The target is a NUDIX hydrolase from Pseudomonadota.

Target sequence: MAGVEVDPQMKEISNVILMRDNKILLGLRSADRATFPGCWAVPGGHLEPGETAEEAALREMQEELGVSVGNLSVLEPIALEADNQSILFHMFTATQWQGGEPLIQNEEHSKIHWFSITEACVLENLALEGYRKCFSALTED

Starting nanobody, numbered sequentially along the chain: EVQLVESGGGLVQAGESLRLSCAASGSSGEFDFMGWYRQPPGKQREGVAAIIGKDKKYYAESVKGRFAISKANAKNTVYLQMNSLRPEDTAVYYCKVALGWNSYWGQGTQVTVSS

Predicted structure:
């Protein structure tokens, strides 16, 4: 299971980049969040006990944006170490979903926006710098 | 601690060129991101150009075809060649570099383009 790797204190997060018309969907984290307030982030969240990264990704898309994603493509994860913490971001893309237009379902984000890949790569206030490399891989052409 | 020093700004006439440079010191490794941002008078800071990873380059639409970003990895230095400058390019230009969790900003250098 994804949560039983070599580092028992590793936190695992699943993120899904919804893609449409050569744009990606990011959420602006609410100003009152404890971490990365006012930064653009890829939607997602922590794995729950016993969940795979894919299961968490699907659950988070329903909870945060009200969409049911049917098929995920796996990207290179983002692995970060800070102080005495290891965090692994499982990164996915999805180009098809049910449930209509993605809409904010909770207070974690103050808004969502579709960015072109170029716009996203140079946003000043991305929650993770590692996103830029992830986004840049999406423009393979 | 990483420190950034920008240079190359100044006052020029429309149609002329400037070359900005930004040297990073205090890092033991190569950066995953090196980029330029600008803050026009009375406006929010905006992205101009970036190099991500080894050599993927990105440009804001307003500067595409006029500006060129490059880097010298041996010197941890990023450059911005700004050609065909316009009055609307007037701004304080900042470099930014990033590796892992950490990002670092330069102090800014003024570019003023008169008509």
């Amino acid at each position: 299971m994804a949560g039983v790797e070599v580092d028992p204190q590793m936190k695992e997060i699943s993120n899904v980049i919804l893609m449409r018309d050569n744009k990606i969907l990011l959420g602006l984290r609410s100003a009152d969040r404890a971490t990365f307030p006012g930064c653009w982030a890829v939607p997602g969240g922590h794995l729950e006990p016993g969940e795979t990264a894919e299961e968490a990704a699907l659950r988070e898309m329903q909870e945060e944006l009200g969409v049911s994603v049917g098929n995920l493509s796996v990207l290179e994860p983002i692995a970060l170490e800070a102080d005495n913490q290891s965090i692994l971001f499982h990164m996915f893309t999805a180009t098809q979903w049910q449930g209509g237009e993605p809409l904010i379902q909770n207070e974690e984000h103050s808004k969502i926006h579709w960015f072109s890949i170029t716009e996203a790569c140079v946003l000043e206030n991305l929650a993770l710098e590692g996103y830029r490399k992830c986004f840049s891989a999406l423009t393979e052409d | 601690e990483v420190q950034l020093v920008e240079s190359g700004g100044g006052l020029v006439q429309a149609g002329e060129s400037l070359r900005l440079s930004c040297a990073a010191s205090g890092s033991s490794g190569e950066f995953d991101f090196m980029g330029w941002y600008r803050q026009p008078p009375g406006k929010q800071r905006e992205g101009v150009a970036a190099i991500i990873g080894k050599d993927k380059k990105y440009y804001a639409e307003s500067v595409k075809g006029r500006f060129a970003i490059s880097k010298a990895n041996a010197k941890n230095t990023v450059y911005l060649q700004m050609n065909s400058l316009r009055p609307e390019d007037t701004a304080v230009y900042y470099c930014k570099v990033a590796l892992g969790w950490n990002s670092y900003w330069g102090q800014g250098t003024q570019v003023t383009v008169s008509s």

All structures and mutation effects described here are computed predictions, not measurements.

Computationally, the binder carrying A50S, I52R and Y59H binds far less favorably than the starting design, which remains the incumbent. All three mutations sit in CDR2, where Ala50 and Tyr59 only graze the target but Ile52 nestles against its Cys121, Arg132, Lys133 and Ser136. The variant has no reliable pose to inspect. A plausible problem is that arginine brings bulk and positive charge next to two basic target residues.

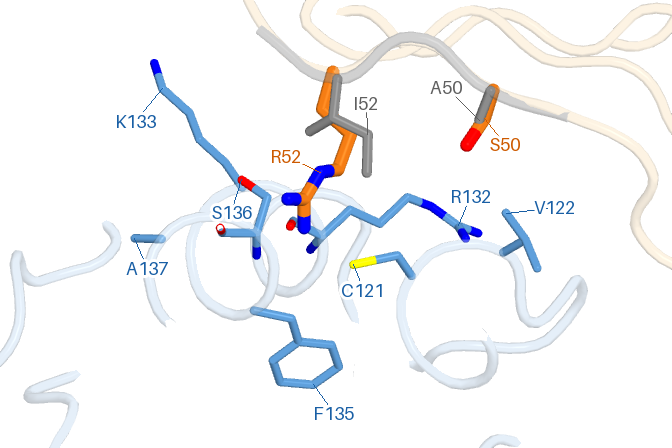
I52R and A50S laid onto the earlier design's pose, with old side chains gray, new ones orange, and target residues including Cys121, Arg132 and Lys133 blue. Each close-up shows one of several predicted models, with close polar atoms joined by dashes; a bond that most other predictions lack is treated as absent in the text.

For the variant with F33T and N102V, the prediction is a gain in binding over the incumbent. In CDR1, Phe33 leans on the target's Arg132, which the smaller threonine hardly reaches. Position 102 in CDR3 makes no lasting contact before or after. Elsewhere, the binder's Lys56 gains a hydrogen bond to the backbone of target Thr139 and its Trp101 meets target Glu81, while its Tyr37 loses a backbone bond to target Val122. Removing the ring may let the binder settle differently, though neither mutation is tested alone. Both carry forward.

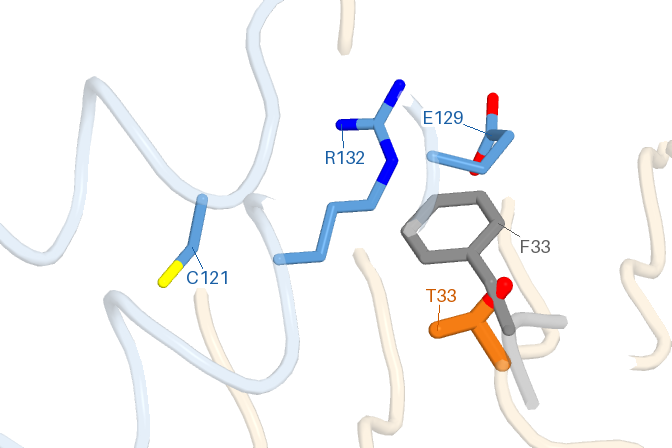
F33T beside the target's Cys121, Glu129 and Arg132.

Here's the takeaway for S28D, L99Y and W101E: predicted binding improves greatly. Positions 28 in CDR1 and 99 in CDR3 have no steady partner on the target either way. In CDR3, Trp101 rests on target Leu80 and Glu81. Glutamate keeps the Leu80 contact, adds target Leu128 and Glu129, and hydrogen-bonds to the backbone of Glu129 and Gly130. The binder's Ser103 also trades simple contact with Glu129 for a hydrogen bond.

A carboxylate can accept hydrogen bonds from backbone NH groups as tryptophan cannot, making W101E the likeliest contributor, although it is not isolated. All three mutations join the incumbent.

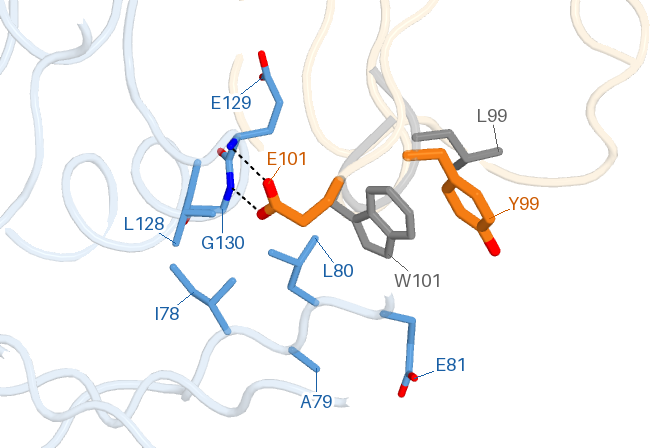
W101E and L99Y with target residues including Leu80, Leu128, Glu129 and Gly130.

In the calculations, the binder carrying T33H and I52V binds less favorably than the incumbent. At position 33, both the incumbent's threonine and the new histidine lie against target Arg132. Valine, one carbon shorter than isoleucine, keeps the other neighbors of position 52 but loses target Cys121, and the binder's Tyr58 drops its hydrogen bond to target Thr139. Looser packing or the bulkier histidine could be responsible, and neither mutation is kept.

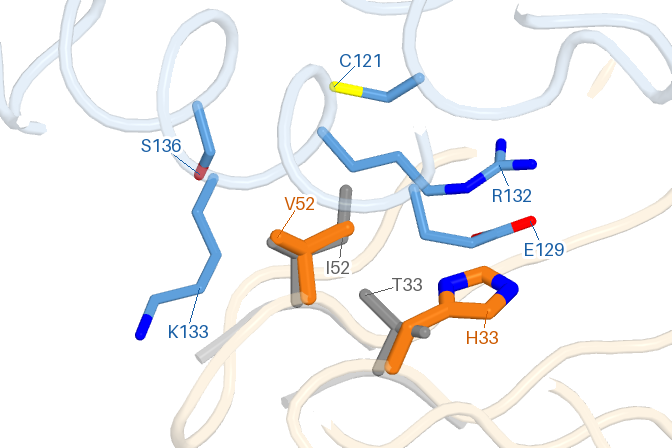
I52V and T33H near the target's Cys121, Arg132, Lys133 and Ser136.

When binding is modelled for I52L, Y58R and Y59R, the result is a large loss relative to the incumbent. Leu52 holds on to target Cys121 and Arg132 but lets go of Lys133 and Ser136, suggesting that side-chain shape matters here. Further along CDR2, Arg58 gains a salt bridge to target Asp141 while giving up tyrosine's bond to target Thr139, and position 59 stays peripheral. The binder's Asp32, Thr33 and Lys56 also lose contacts, so the new ion pair comes with an apparently poorer fit overall.

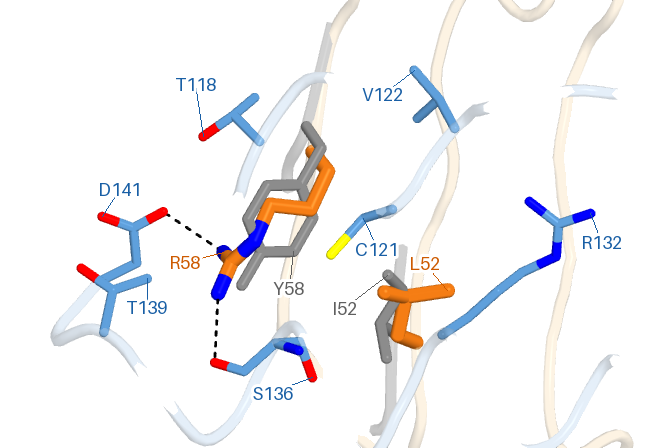
Y58R and I52L with the target's Cys121, Arg132, Ser136, Thr139 and Asp141.

The takeaway for T33E, K56L and E101K is that predicted binding deteriorates sharply. No dependable pose emerges, so the old contacts are the only guide. Thr33 sits against target Arg132, and Lys56 in CDR2 bonds to the backbone of target Ser136 and Thr139, which a leucine side chain cannot do. Lysine at 101 likewise cannot accept the backbone hydrogen bonds that glutamate does. The variant probably loses polar anchors in both CDR2 and CDR3.

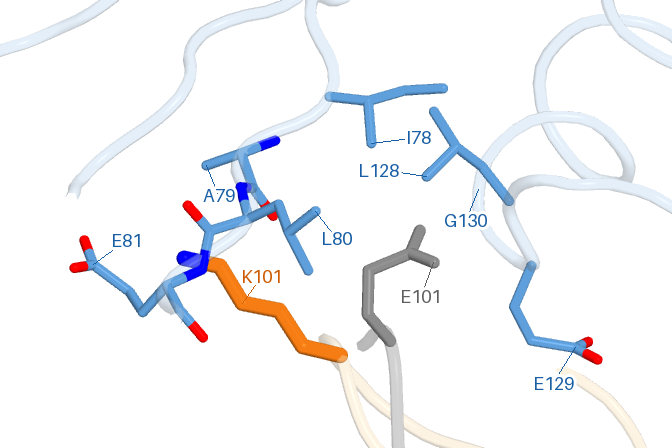
E101K laid onto the earlier design's pose, near the target's Leu80, Leu128, Glu129 and Gly130.

Computationally, the binder carrying Y58G and Y59M binds comparably to the incumbent, which stays in place. Tyr58 covers target Thr118, Cys121 and Ser136 and hydrogen-bonds to Ser136 and Thr139, whereas glycine retains only glancing contact. The salt bridge from binder Asp32 to target Lys133 disappears too. In exchange, Met59 forms a backbone-to-backbone hydrogen bond with target Thr118, and the framework's Tyr37 bonds to target Arg132. These new links may offset the missing ring.

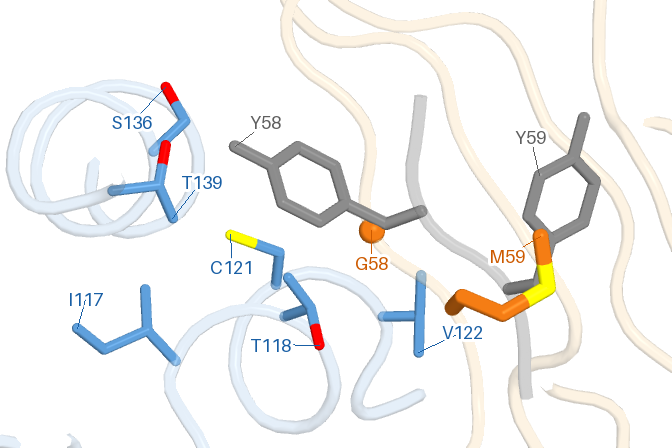
Y58G and Y59M beside target residues including Thr118, Cys121, Val122 and Ser136.

For the variant with I52V, Y58F and A98S, the computed result is parity with the incumbent, and the mutations are not adopted. Val52 again loses target Cys121. Phe58 preserves the ring's packing without its hydrogen bonds. In CDR3, Ser98 sits more loosely against target Glu129 than alanine does, and Ser103 loses its bond to that residue. These contacts seem dispensable here, and the tolerance of valine casts some suspicion on histidine in the earlier T33H and I52V pair.

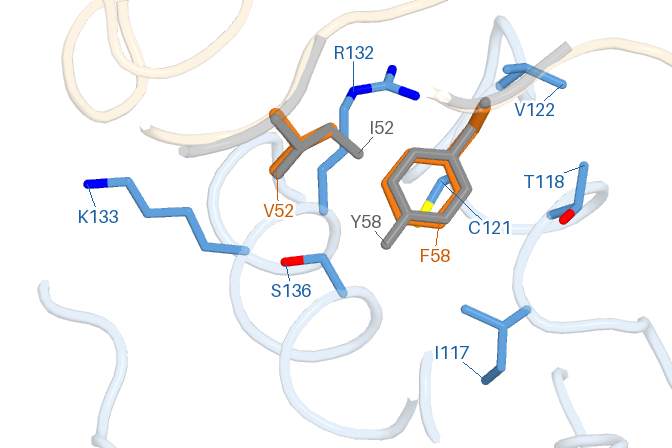
Y58F and I52V with the target's Thr118, Cys121, Arg132, Lys133 and Ser136.

Here's the takeaway for D32Y and I52T: binding is expected to fall steeply. The variant cannot be placed on the target with confidence. In CDR1, tyrosine removes the negative charge that Asp32 pairs with target Lys133, while threonine puts a hydroxyl into the packing site of Ile52. Since similarly sized valine can be tolerated there, polarity may be the trouble, but its effect cannot be separated from that of the new ring at 32.

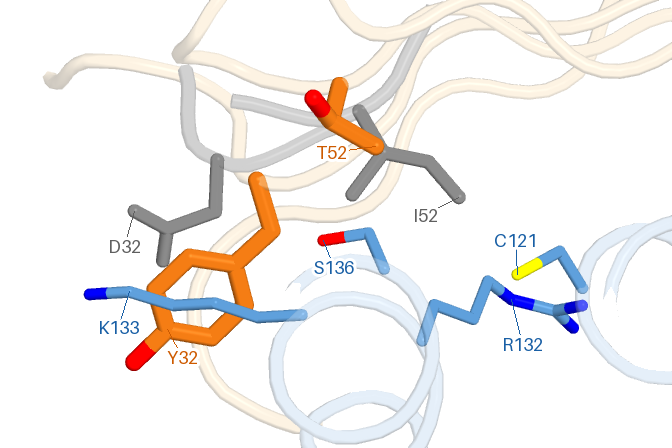
I52T and D32Y near the target's Cys121, Arg132, Lys133 and Ser136.

The binder carrying Y58K, G100R and E101D is predicted to bind much less favorably than the incumbent. Lys58 swaps tyrosine's hydrogen bonds for a salt bridge with target Asp141. In CDR3, Gly100 skims target Glu129, and arginine finds no stable partner. Asp101 keeps glutamate's charge but loses its packing and its bonds to the target backbone, while binder Asp32 parts from target Lys133. Aspartate is one methylene shorter, which suggests that position 101 needs reach as well as charge.

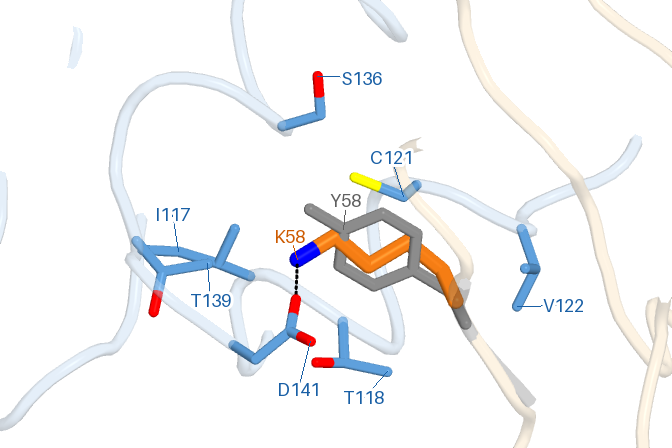
Y58K beside target residues including Thr118, Cys121, Ser136 and Asp141.

Modelled binding for D32E, Y59G and A98G shows a large loss relative to the incumbent. Glu32 fails to maintain aspartate's salt bridge with target Lys133, despite having the same charge. Gly98 lacks the methyl group that rests on target Glu129, and binder Ser103 loses its bond there as well. Position 59 remains at the fringe. The glycines may also make their loops floppier, adding to the cost of the missing contacts.

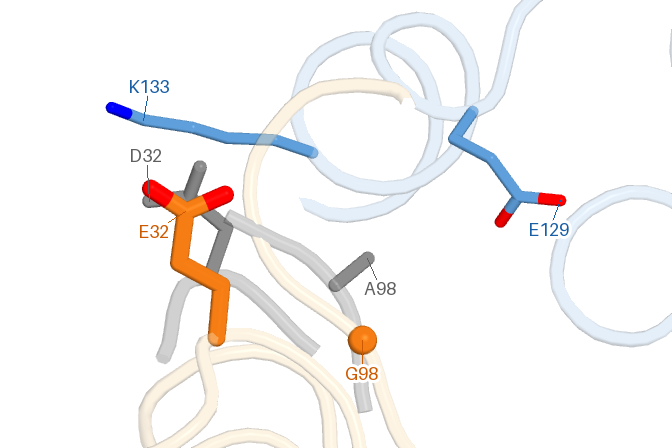
D32E and A98G with the target's Glu129 and Lys133.

The upshot for T33Q and K56L is that predicted binding deteriorates badly. Gln33 stays against target Arg132 and adds hydrogen bonds to it and to the backbone of target Glu129. Leu56, however, merely touches target Ser136, without lysine's backbone bonds. The binder also loses the Tyr58 hydrogen bonds and the Asp32 salt bridge. Both variants containing K56L fare poorly, consistent with a need for a hydrogen-bond donor at 56, though both also alter position 33.

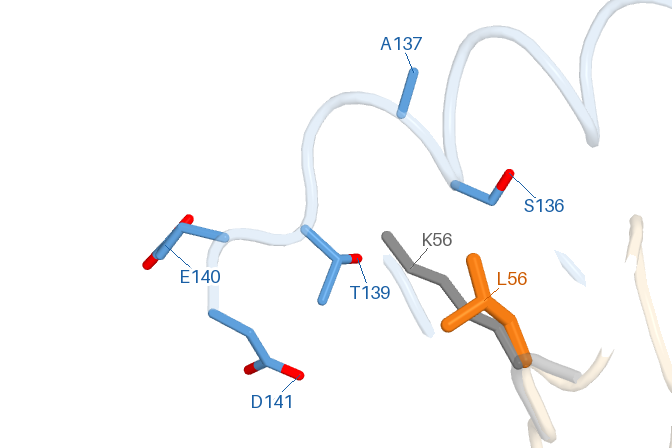
K56L near the target's Ser136, Ala137, Thr139, Glu140 and Asp141.

Computationally, the binder carrying Y59S and K96W binds far less well than the incumbent. Serine at 59, like tyrosine, only brushes the target. At the base of CDR3, Lys96 forms a salt bridge with target Glu129 while lying close to the positive charge of target Arg132. Tryptophan removes that repulsion and lies against Arg132, but forfeits the bridge, which appears to be a poor trade. The framework's Arg45 also loses its salt bridge to target Glu124, and CDR2 sheds hydrogen bonds.

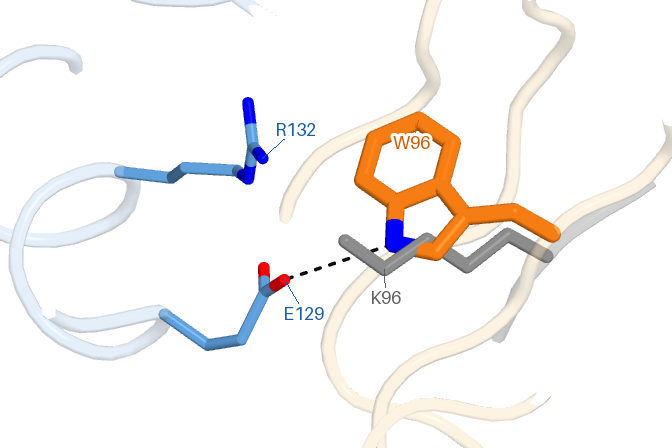
K96W beside the target's Glu129 and Arg132.

When binding is computed for K96A, A98S and S103D, the result is a heavy loss against the incumbent. All three original CDR3 residues engage target Glu129, and the variant yields no trustworthy pose. A98S has already appeared in a tolerated combination, so the other mutations are likelier causes. Together they remove a positive partner from that glutamate and place a negative charge beside it.

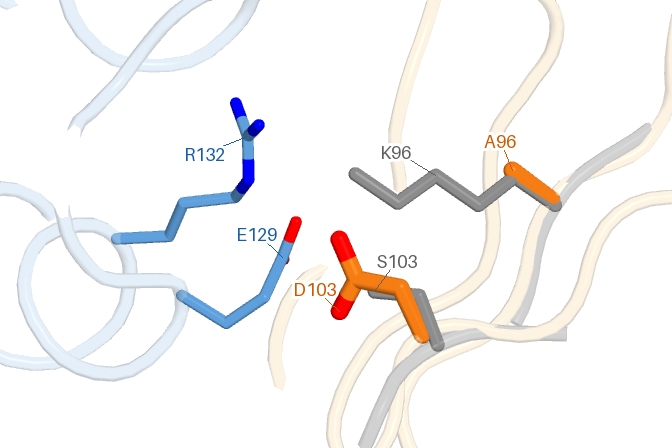
S103D and K96A laid onto the earlier design's pose, with the target's Glu129 and Arg132.

Here's the takeaway for Y58T, E101L and S103N: predicted binding drops dramatically. Without a credible pose, no new contacts are available to explain why. Threonine removes the ring at 58, although even glycine is tolerated there alongside Y59M, and asparagine may disturb the bond from Ser103 to target Glu129. Leucine at 101 is a strong suspect, because its side chain cannot hydrogen-bond to the target backbone.

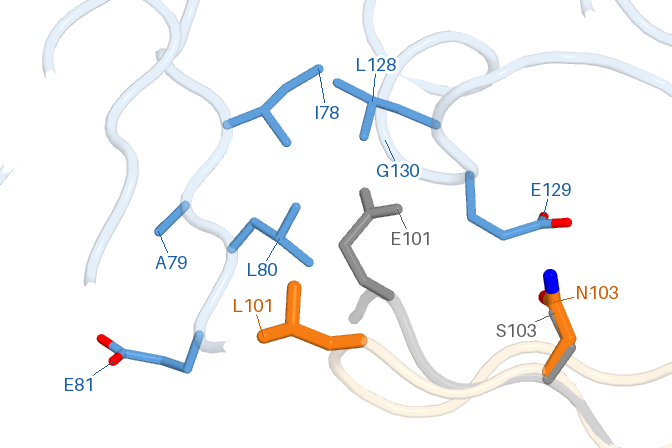
E101L and S103N laid onto the earlier design's pose, near the target's Leu80, Leu128, Glu129 and Gly130.

The best design overall carries S28D, F33T, L99Y, W101E and N102V. Its interface is modelled with confidence, and it is predicted to bind far better than the starting nanobody.

Final sequence: EVQLVESGGGLVQAGESLRLSCAASGSDGEFDTMGWYRQPPGKQREGVAAIIGKDKKYYAESVKGRFAISKANAKNTVYLQMNSLRPEDTAVYYCKVAYGEVSYWGQGTQVTVSS

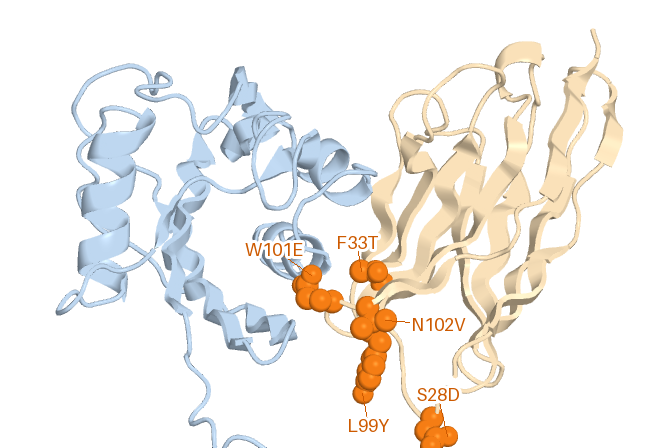
The whole final complex, with the target pale blue, the binder pale orange, and side chains that differ from the start as orange spheres.

Because the mutations come in groups, the lessons for individual positions are inferences. The predictions favor a CDR3 built around the target's Glu129: glutamate at binder position 101 to reach the backbone there, lysine at 96 to pair with the charge, and small side chains at 98 and 103. Along the target's stretch from Arg132 to Thr139, they favor a binder with aspartate at 32, a compact threonine at 33, isoleucine or possibly valine at 52, and lysine at 56 to bond with the backbone. The framework's Tyr37 and Arg45, never mutated here, contact target Glu124. An aromatic ring suits binder position 58, though other contacts can apparently stand in for it.

The predictions disfavor combinations that put a polar or charged residue at 52, replace either lysine with a hydrophobic one, or shorten or remove the carboxylate side chain at 101. Variants that reach target Asp141 with a basic residue at 58 also fare poorly. At 32 and 101, keeping the charge does not keep the contacts, so the modelled interface favors acids of just the length needed to meet their partners.